Editing a minibinder against acylphosphatase

The target is an acylphosphatase from Alphaproteobacteria, a small enzyme that hydrolyses acyl phosphates. The site spans a tryptophan-bearing loop and the helix after it, a proline-rich loop, and the C-terminal tail.

Target sequence: MKSVHVIISGRVQGVWFRAWTQKKAMALGLTGWVKNRPDGKVEALFSGPTDQVETMLKNCQKGPPLARVDSIEQSPADAPESSEFSLLRPD

Starting minibinder, 89 residues: DDMSEEEKLETIKKIRQALIENGFEPELTKILIDPLLNKGFSSRSIRSTLRFFKEIDAVADLVDDPYYLKLRQKNLLKRYIRRNYGYNF

A model of the two together, with the target as the first chain:
């Protein structure tokens, strides 16, 4: 089991990144969340089996078809309290 | 018209793939995509579709229930198709 916090930079808002992320993460059996940041980045938490978390991170390097992902910053995180993969409101 | 033919085709391909990956019905996808292919690849129509995709994306700012989010996004897509292509669902 692995939990990772990510900050995704690029043309990543307005391109269905959050809905794409939720769908991909749920298909991999991951829990966590995704949200848009005020600075134009996408922020997410992925938690679950290590192999599936790493697969999700590889998927995020490409993102949804209309996105351009420039970089992903990763940091360790605690497991989420929920067993769902949620879309969070921006701050 | 400031997009090359290659850029138009690539953008239409990405629009199609985005609809598929977000689980929209093949019928709705075809209704949106076929006019872009059949009407000479207007950059104006492609840009209108992309602006509309930003509207669909923004629903996630307002709705946090996955079921109602998808329902709202689907209804917006149907309204867009009706307005721009004259279809009723």
């Amino acid at each position: 089991m692995k939990s990772v916090h990510v900050i995704i930079s690029g043309r990543v808002q307005g391109v269905w990144f959050r809905a794409w992320t939720q769908k991909k993460a749920m298909a991999l059996g991951l829990t966590g969340w995704v949200k848009n940041r005020p600075d134009g980045k996408v922020e997410a938490l992925f938690s679950g089996p290590t192999d599936q978390v790493e697969t999700m991170l590889k998927n995020c390097q490409k993102g949804p078809p209309l996105a351009r992902v420039d970089s992903i910053e990763q940091s360790p995180a605690d497991a989420p309290e929920s067993s769902e993969f949620s879309l969070l409101r921006p701050d | 018209d400031d997009m090359s033919e290659e850029e138009k085709l690539e953008t239409i391909k990405k629009i199609r793939q985005a609809l598929i990956e977000n689980g929209f019905e093949p019928e709705l996808t075809k209704i949106l995509i076929d006019p872009l292919l059949n009407k000479g690849f207007s950059s104006r129509s492609i840009r209108s579709t992309l602006r509309f995709f930003k509207e669909i994306d923004a629903v996630a700012d307002l709705v946090d229930d996955p079921y109602y989010l998808k329902l709202r996004q689907k209804n917006l897509l149907k309204r867009y198709i009706r307005r721009n292509y004259g279809y009723n669902f």

All structures and binding changes here are computed predictions, with nothing measured in the lab. Each design is compared with the parent sequence, meaning the best one so far, and its edits are dropped unless I say they are kept. Target residues are called out as such, and all others belong to the binder.

The first design combines E21M, A60D and Y85F. E21 in helix 1 contacts target K23 and P65, A60 in helix 3 grazes target R18 and L87, and Y85 in helix 4 has no lasting contact. Think of this trio as a downgrade to predicted binding. No reliable bound structure emerges, so the cause stays open.

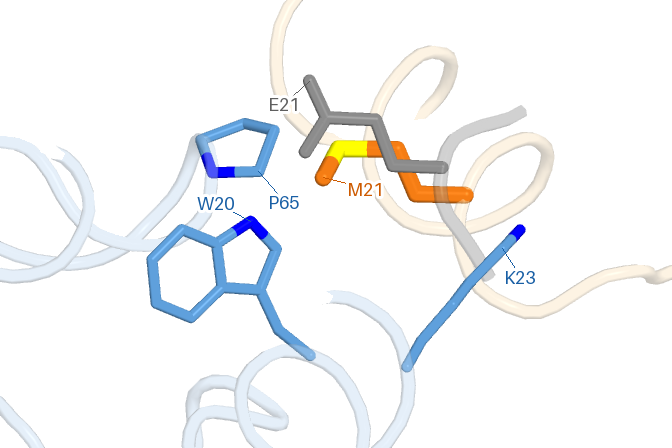
E21M with target W20, K23 and P65, showing the old side chain in gray, the new one in orange and the target's residues in blue. Throughout, dashed lines are the polar contacts of just the one model drawn; the text goes by what most predictions agree on, which may be fewer bonds.

V63P changes a loop residue that has no regular partner on the target. Under this variant, the interaction is predicted to be strongly disfavoured. The binder cannot be placed with confidence, perhaps because proline restricts the backbone just after helix 3.

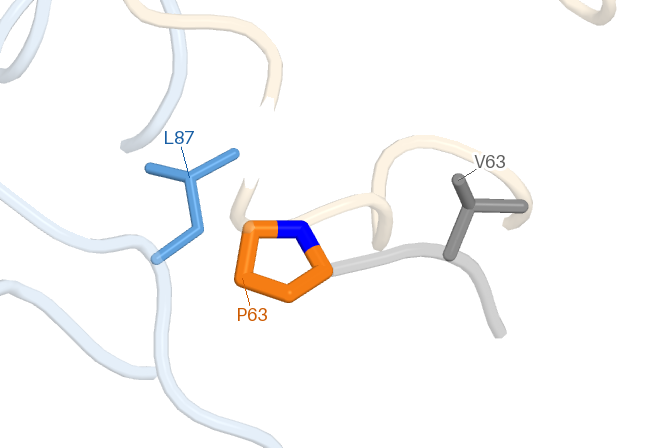
V63P near target L87, with the variant overlaid on the earlier design's pose.

L50Y replaces a helix 3 leucine resting against target L66. The variant shows greatly reduced binding in the prediction. Its pose is uncertain, and I suspect a rigid ring fits this spot poorly.

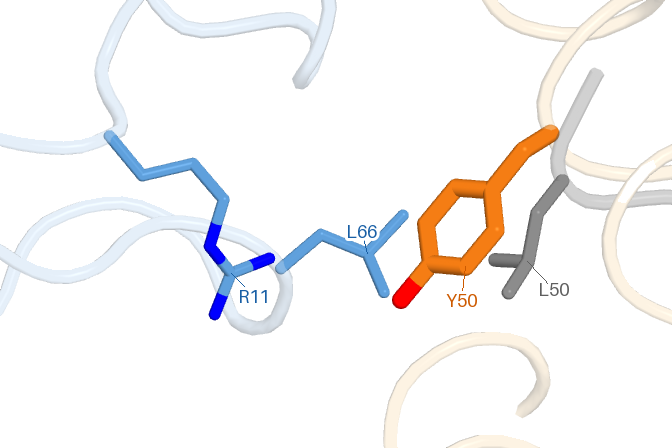
L50Y with target R11 and L66.

Next, E21M is paired with A60R, changing the glutamate beside target K23 and P65 and the alanine near target R18 and L87. Once these edits are made, the modelled interaction is undermined. M21 lies against target W20 and P65 but loses the backbone hydrogen bond with target K23, while R60 meets target R18 and A19. The lost bond or the neighbouring positive charges could be responsible.

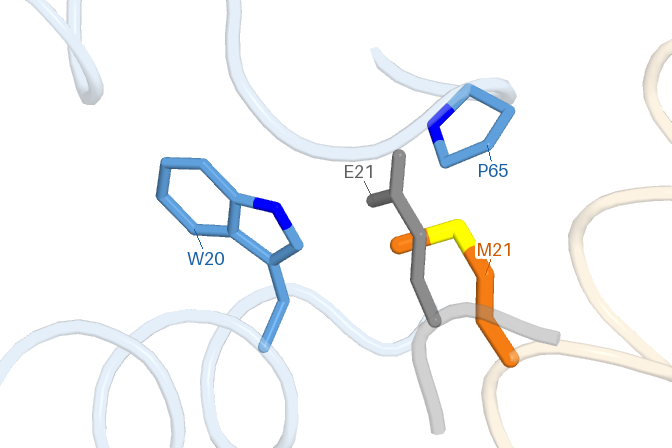
E21M with target W20 and P65.

A60L and D61N alter that same alanine and its helix 3 neighbour, which forms a salt bridge with target R18 and touches target P90. Under this pair, predicted affinity moves sharply downward. No dependable pose remains. Removing the bridge's negative charge is a plausible cause, though the leucine may contribute.

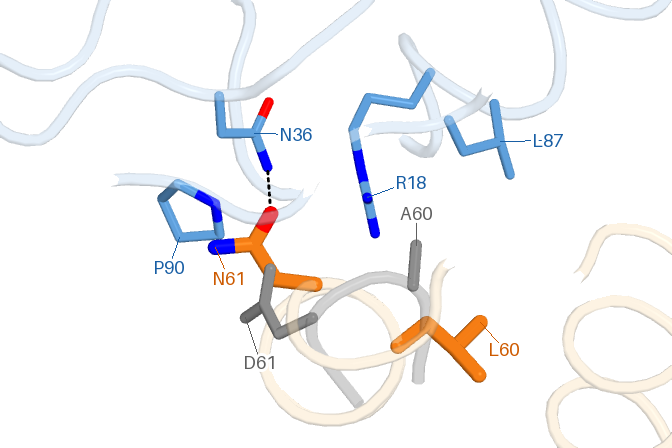
D61N and A60L with target R18, N36, L87 and P90.

L19F, I56L and D64E come together. L19 in helix 1 and I56 in helix 3 both touch target W16, and D64 in a loop brushes target L87. Think of the set as roughly neutral for predicted binding. F19 loses steady contact, L56 stays on target W16, and E64 reaches target R89, so losses and gains may cancel.

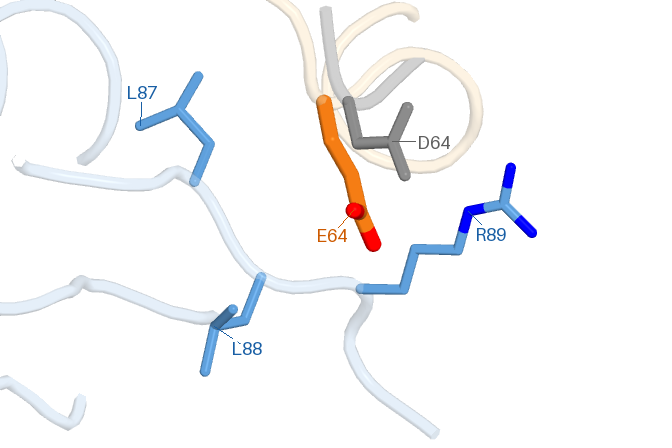
D64E with target L87, L88 and R89.

A18L enlarges a helix 1 alanine sitting among target W16, P65 and L66. Under this variant, the interaction is predicted to be favoured. Leucine keeps the same partners and probably fills the nonpolar space between them better, while L62 gains a backbone hydrogen bond with target R89. A18L joins the parent sequence.

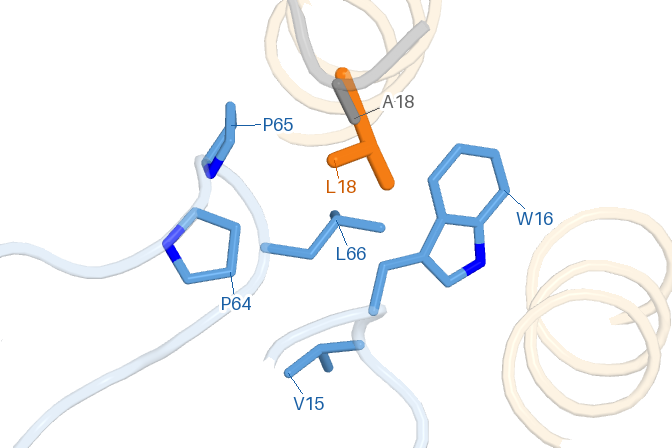
A18L with target V15, W16, P64, P65 and L66.

D61W replaces the aspartate that pairs with target R18 and touches target P90. This variant shows much weaker predicted binding. It has no trustworthy pose, and since both replacements of D61 so far remove its charge, the salt bridge looks important.

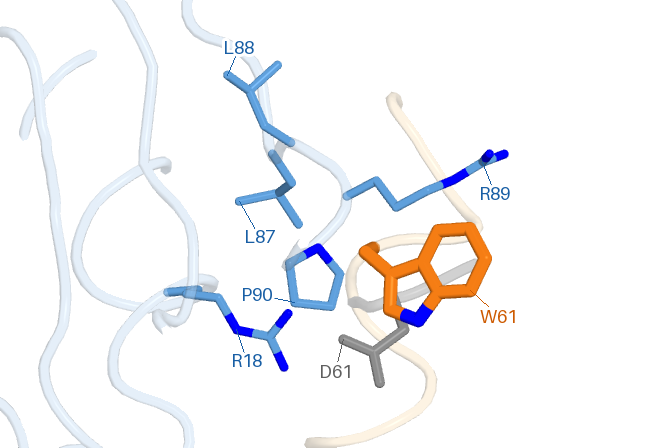
D61W with target R18, L87, L88, R89 and P90.

L50A trims the leucine lying against target L66. Once it is made, the modelled interaction is badly undermined. The binder finds no clear placement, suggesting that this position needs more side chain than a methyl group.

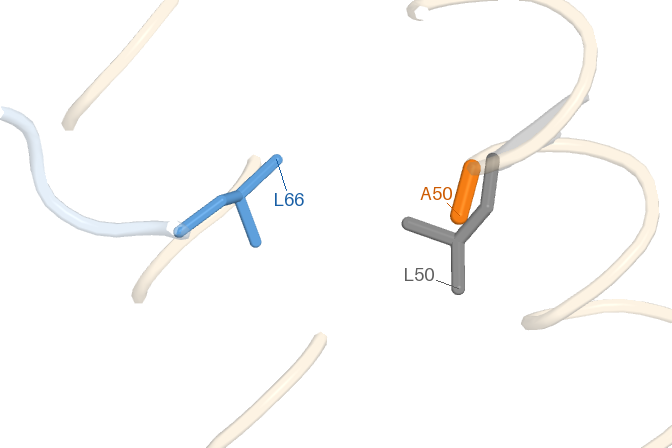
L50A with target L66.

K14R and L50R introduce two arginines. K14 in helix 1 touches target P65 and L66, and L50 also leans on target L66. Under these edits, predicted affinity moves upward. R14 lies along target K62 and P65 and hydrogen bonds to the backbone of target G63, while I15 picks up target P65 and L18 reaches target W20. These gains may outweigh some lost contacts and the like charges now close together, R14 by target K62 and R50 by target R11. Both edits are kept, and neither can take the credit alone.

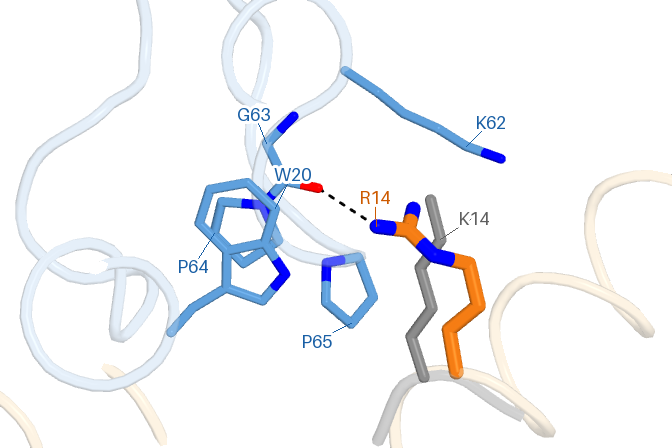
K14R with target W20, K62, G63, P64 and P65, with the earlier binder overlaid on the variant's pose.

The next design carries D1N, N22Y and F53Y. D1 has no stable contact, N22 in helix 1 touches target W16 and K23, and F53 in helix 3 sits against target V15, W16 and L66. Think of this as a large downgrade to predicted binding. The pose is unresolved, but either tyrosine could crowd the packing around target W16.

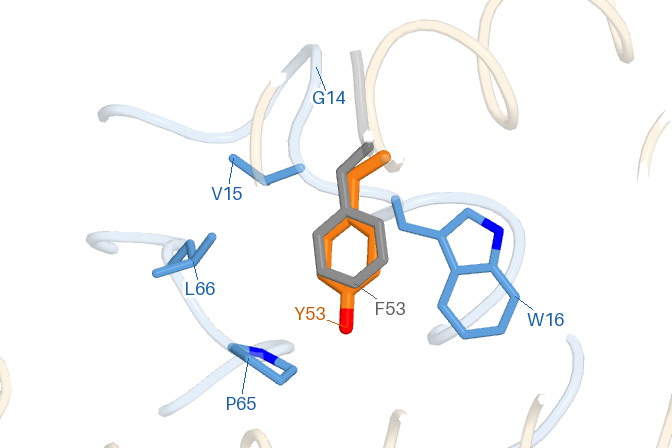
F53Y with target G14, V15, W16, P65 and L66.

I56W puts a large aromatic where isoleucine touches target W16. Under this variant, the interaction is expected to be disfavoured. W56 still meets target W16, but K54 and D57 lose their hydrogen bonds to the backbone of target G14. The added bulk probably nudges helix 3 away from that loop.

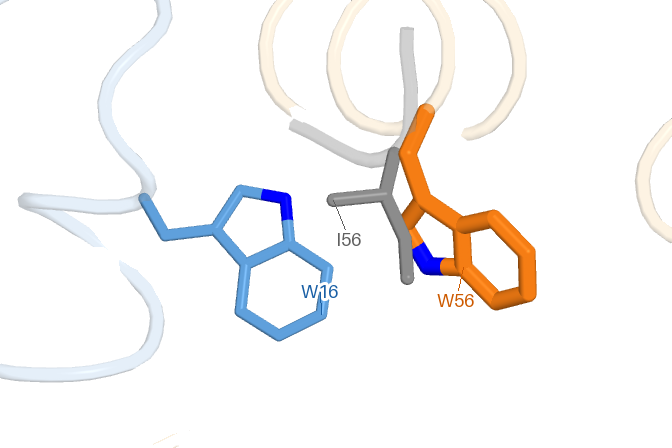
I56W with target W16.

F24I, I56V and D64E change a loop phenylalanine and the helix 3 isoleucine, both on target W16, plus an aspartate now salt-bridged to target R89. The variant shows greatly reduced predicted binding. E64 keeps the bridge and V56 still touches target W16, but I24 loses steady contact. Thinner packing around the tryptophan is a likely cause.

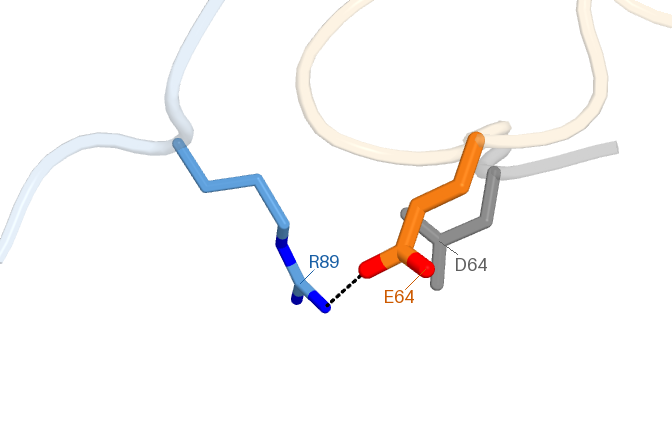
D64E with target R89.

D57Q is tried with V63Q. D57 in helix 3 hydrogen bonds to the backbone of target G14 and W16 and forms a salt bridge with target R18, whereas V63 only skims target R89. Once both edits are made, the computed interaction is severely undermined. No convincing pose is found. A neutral amide is probably a poor substitute for a carboxylate facing backbone NH groups and an arginine, although V63Q cannot be excluded.

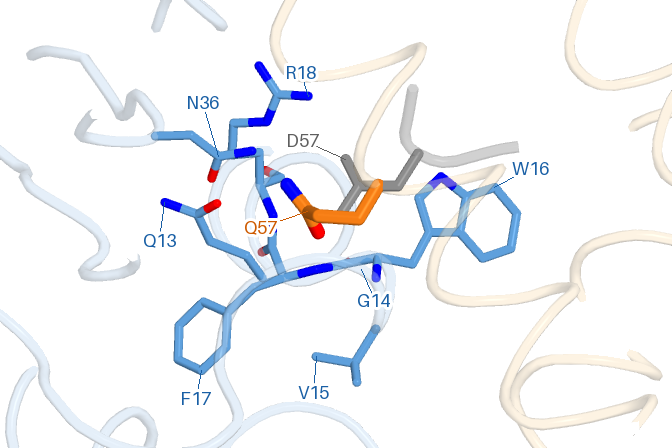
D57Q with target Q13 through R18 and N36, with the variant overlaid on the earlier design's pose.

E21M now comes with L62S. In this parent sequence E21 only grazes target K23 and K24, and L62 in helix 3 makes a backbone hydrogen bond with target R89. Under this pair, predicted affinity rises. M21 settles against target K23 and K24, and S62 keeps the backbone bond. Methionine may cost less here because E21 has already lost its hydrogen bond, but the accompanying edits also differ from before. Both edits carry forward.

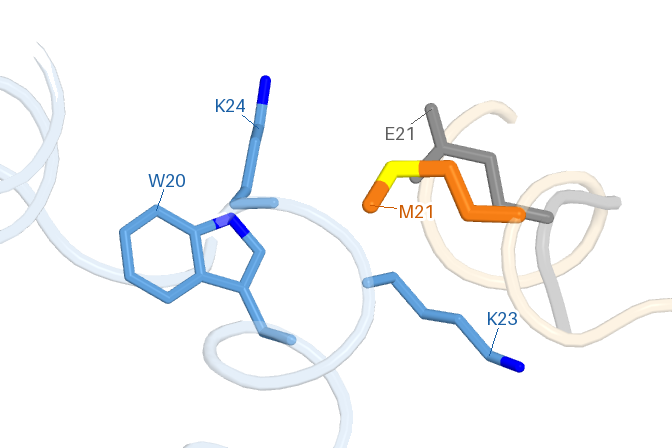
E21M with target W20, K23 and K24.

R14K, T49V and A60Q follow. R14 contacts target K62, G63 and P65, T49 in helix 3 brushes target L66, and A60 rests on target L87. Think of these as a major downgrade to predicted binding. V49 gains packing with target L66, but K14 retains only target P65 and Q60 makes just glancing contacts. Losing the arginine's bond to target G63 may be part of the reason.

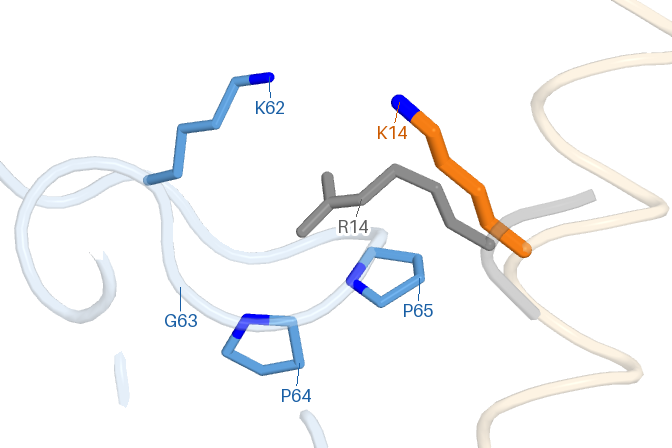
R14K with target K62, G63, P64 and P65.

D57E and A60E place two glutamates on helix 3. D57 currently bonds to the backbone of target G14 and V15 and pairs with target R18, and A60 touches target L87. Under this variant, the interaction is predicted to be essentially unaffected. E57 bonds to the backbone of target G14, W16 and F17, while E60 takes over the bridge to target R18 and hydrogen bonds to target W16. The two seem to share the aspartate's job, and the parent sequence stays as it is.

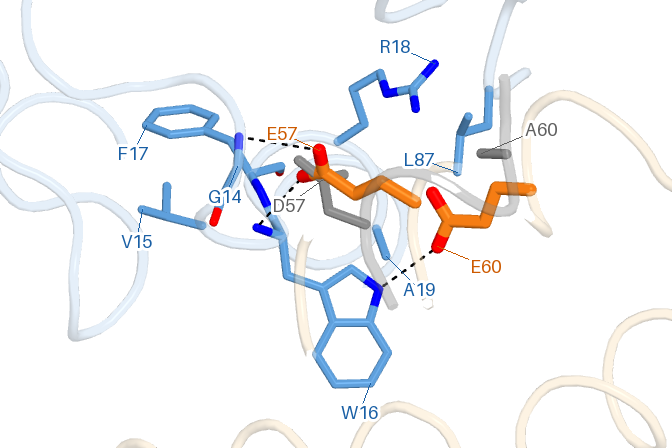
D57E and A60E with target G14 through A19 and L87.

T49V, I56L and A60M change residues that respectively graze target L66, touch target W16 and rest on target L87. The variant shows improved predicted binding. V49 and L56 keep much the same contacts, M60 stretches across target R18, A19 and L87, and D57 gains a hydrogen bond to target N36. Methionine's flexible reach is an appealing explanation, though it is not tested alone. All three edits are kept.

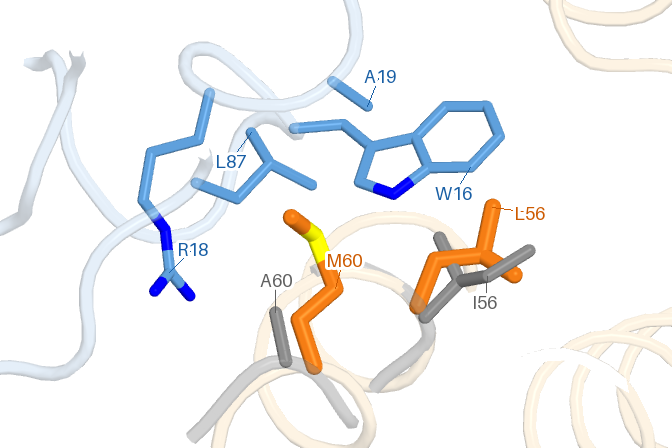
A60M and I56L with target W16, R18, A19 and L87.

R14E and D61Q reverse the charge beside target K62, G63 and P65 and neutralise the aspartate paired with target R18. Under these edits, predicted affinity falls steeply. E14 forms a salt bridge with target K62 but loses the bond to target G63, and Q61 touches target R18 without a charge pair. The new bridge apparently cannot make up for those losses.

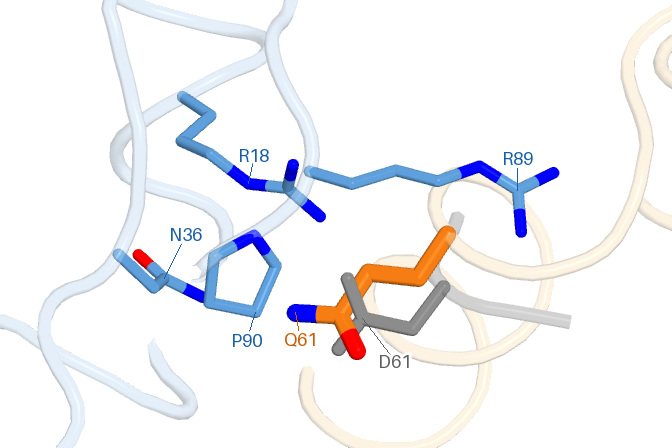
D61Q with target R18, N36, R89 and P90.

The best design overall carries K14R, A18L, E21M, T49V, L50R, I56L, A60M and L62S. Its interface is modelled with confidence, and it is predicted to bind far better than the start.

Final sequence: DDMSEEEKLETIKRIRQLLIMNGFEPELTKILIDPLLNKGFSSRSIRSVRRFFKELDAVMDSVDDPYYLKLRQKNLLKRYIRRNYGYNF

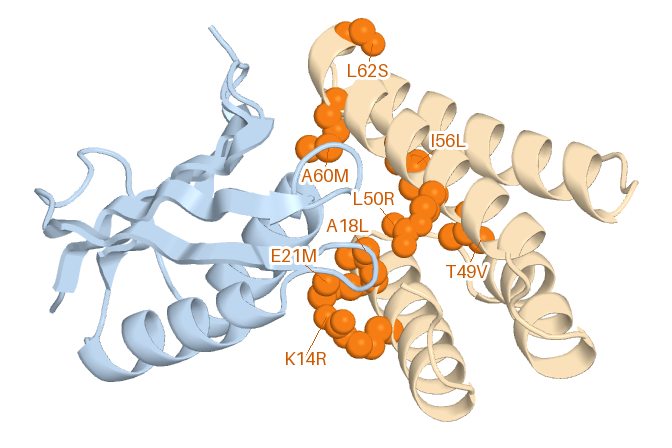
The whole final complex, with the target pale blue, the binder pale orange and side chains that differ from the start as orange spheres.

For this target, the predictions favour a snug, mostly nonpolar enclosure of target W16, built from L18, N22, F24, F53 and L56. Leucine at 18 is the one gain isolated by a single edit, and position 56 suits leucine or isoleucine. They also favour acids at 57 and 61, the first facing the backbone around target G14 and both near target R18. At the edges, the preferred combinations have arginine at 14 reaching the backbone of target G63, methionines at 21 and 60, and a long, nonaromatic side chain at 50 near target L66.

The predictions argue against tryptophan at 56 or 61, alanine or tyrosine at 50, and proline at 63. With less certainty, because the edits come in groups, they also argue against amides in place of the two acids, replacing R14, tyrosines at 22 and 53, and shrinking the side chains around target W16.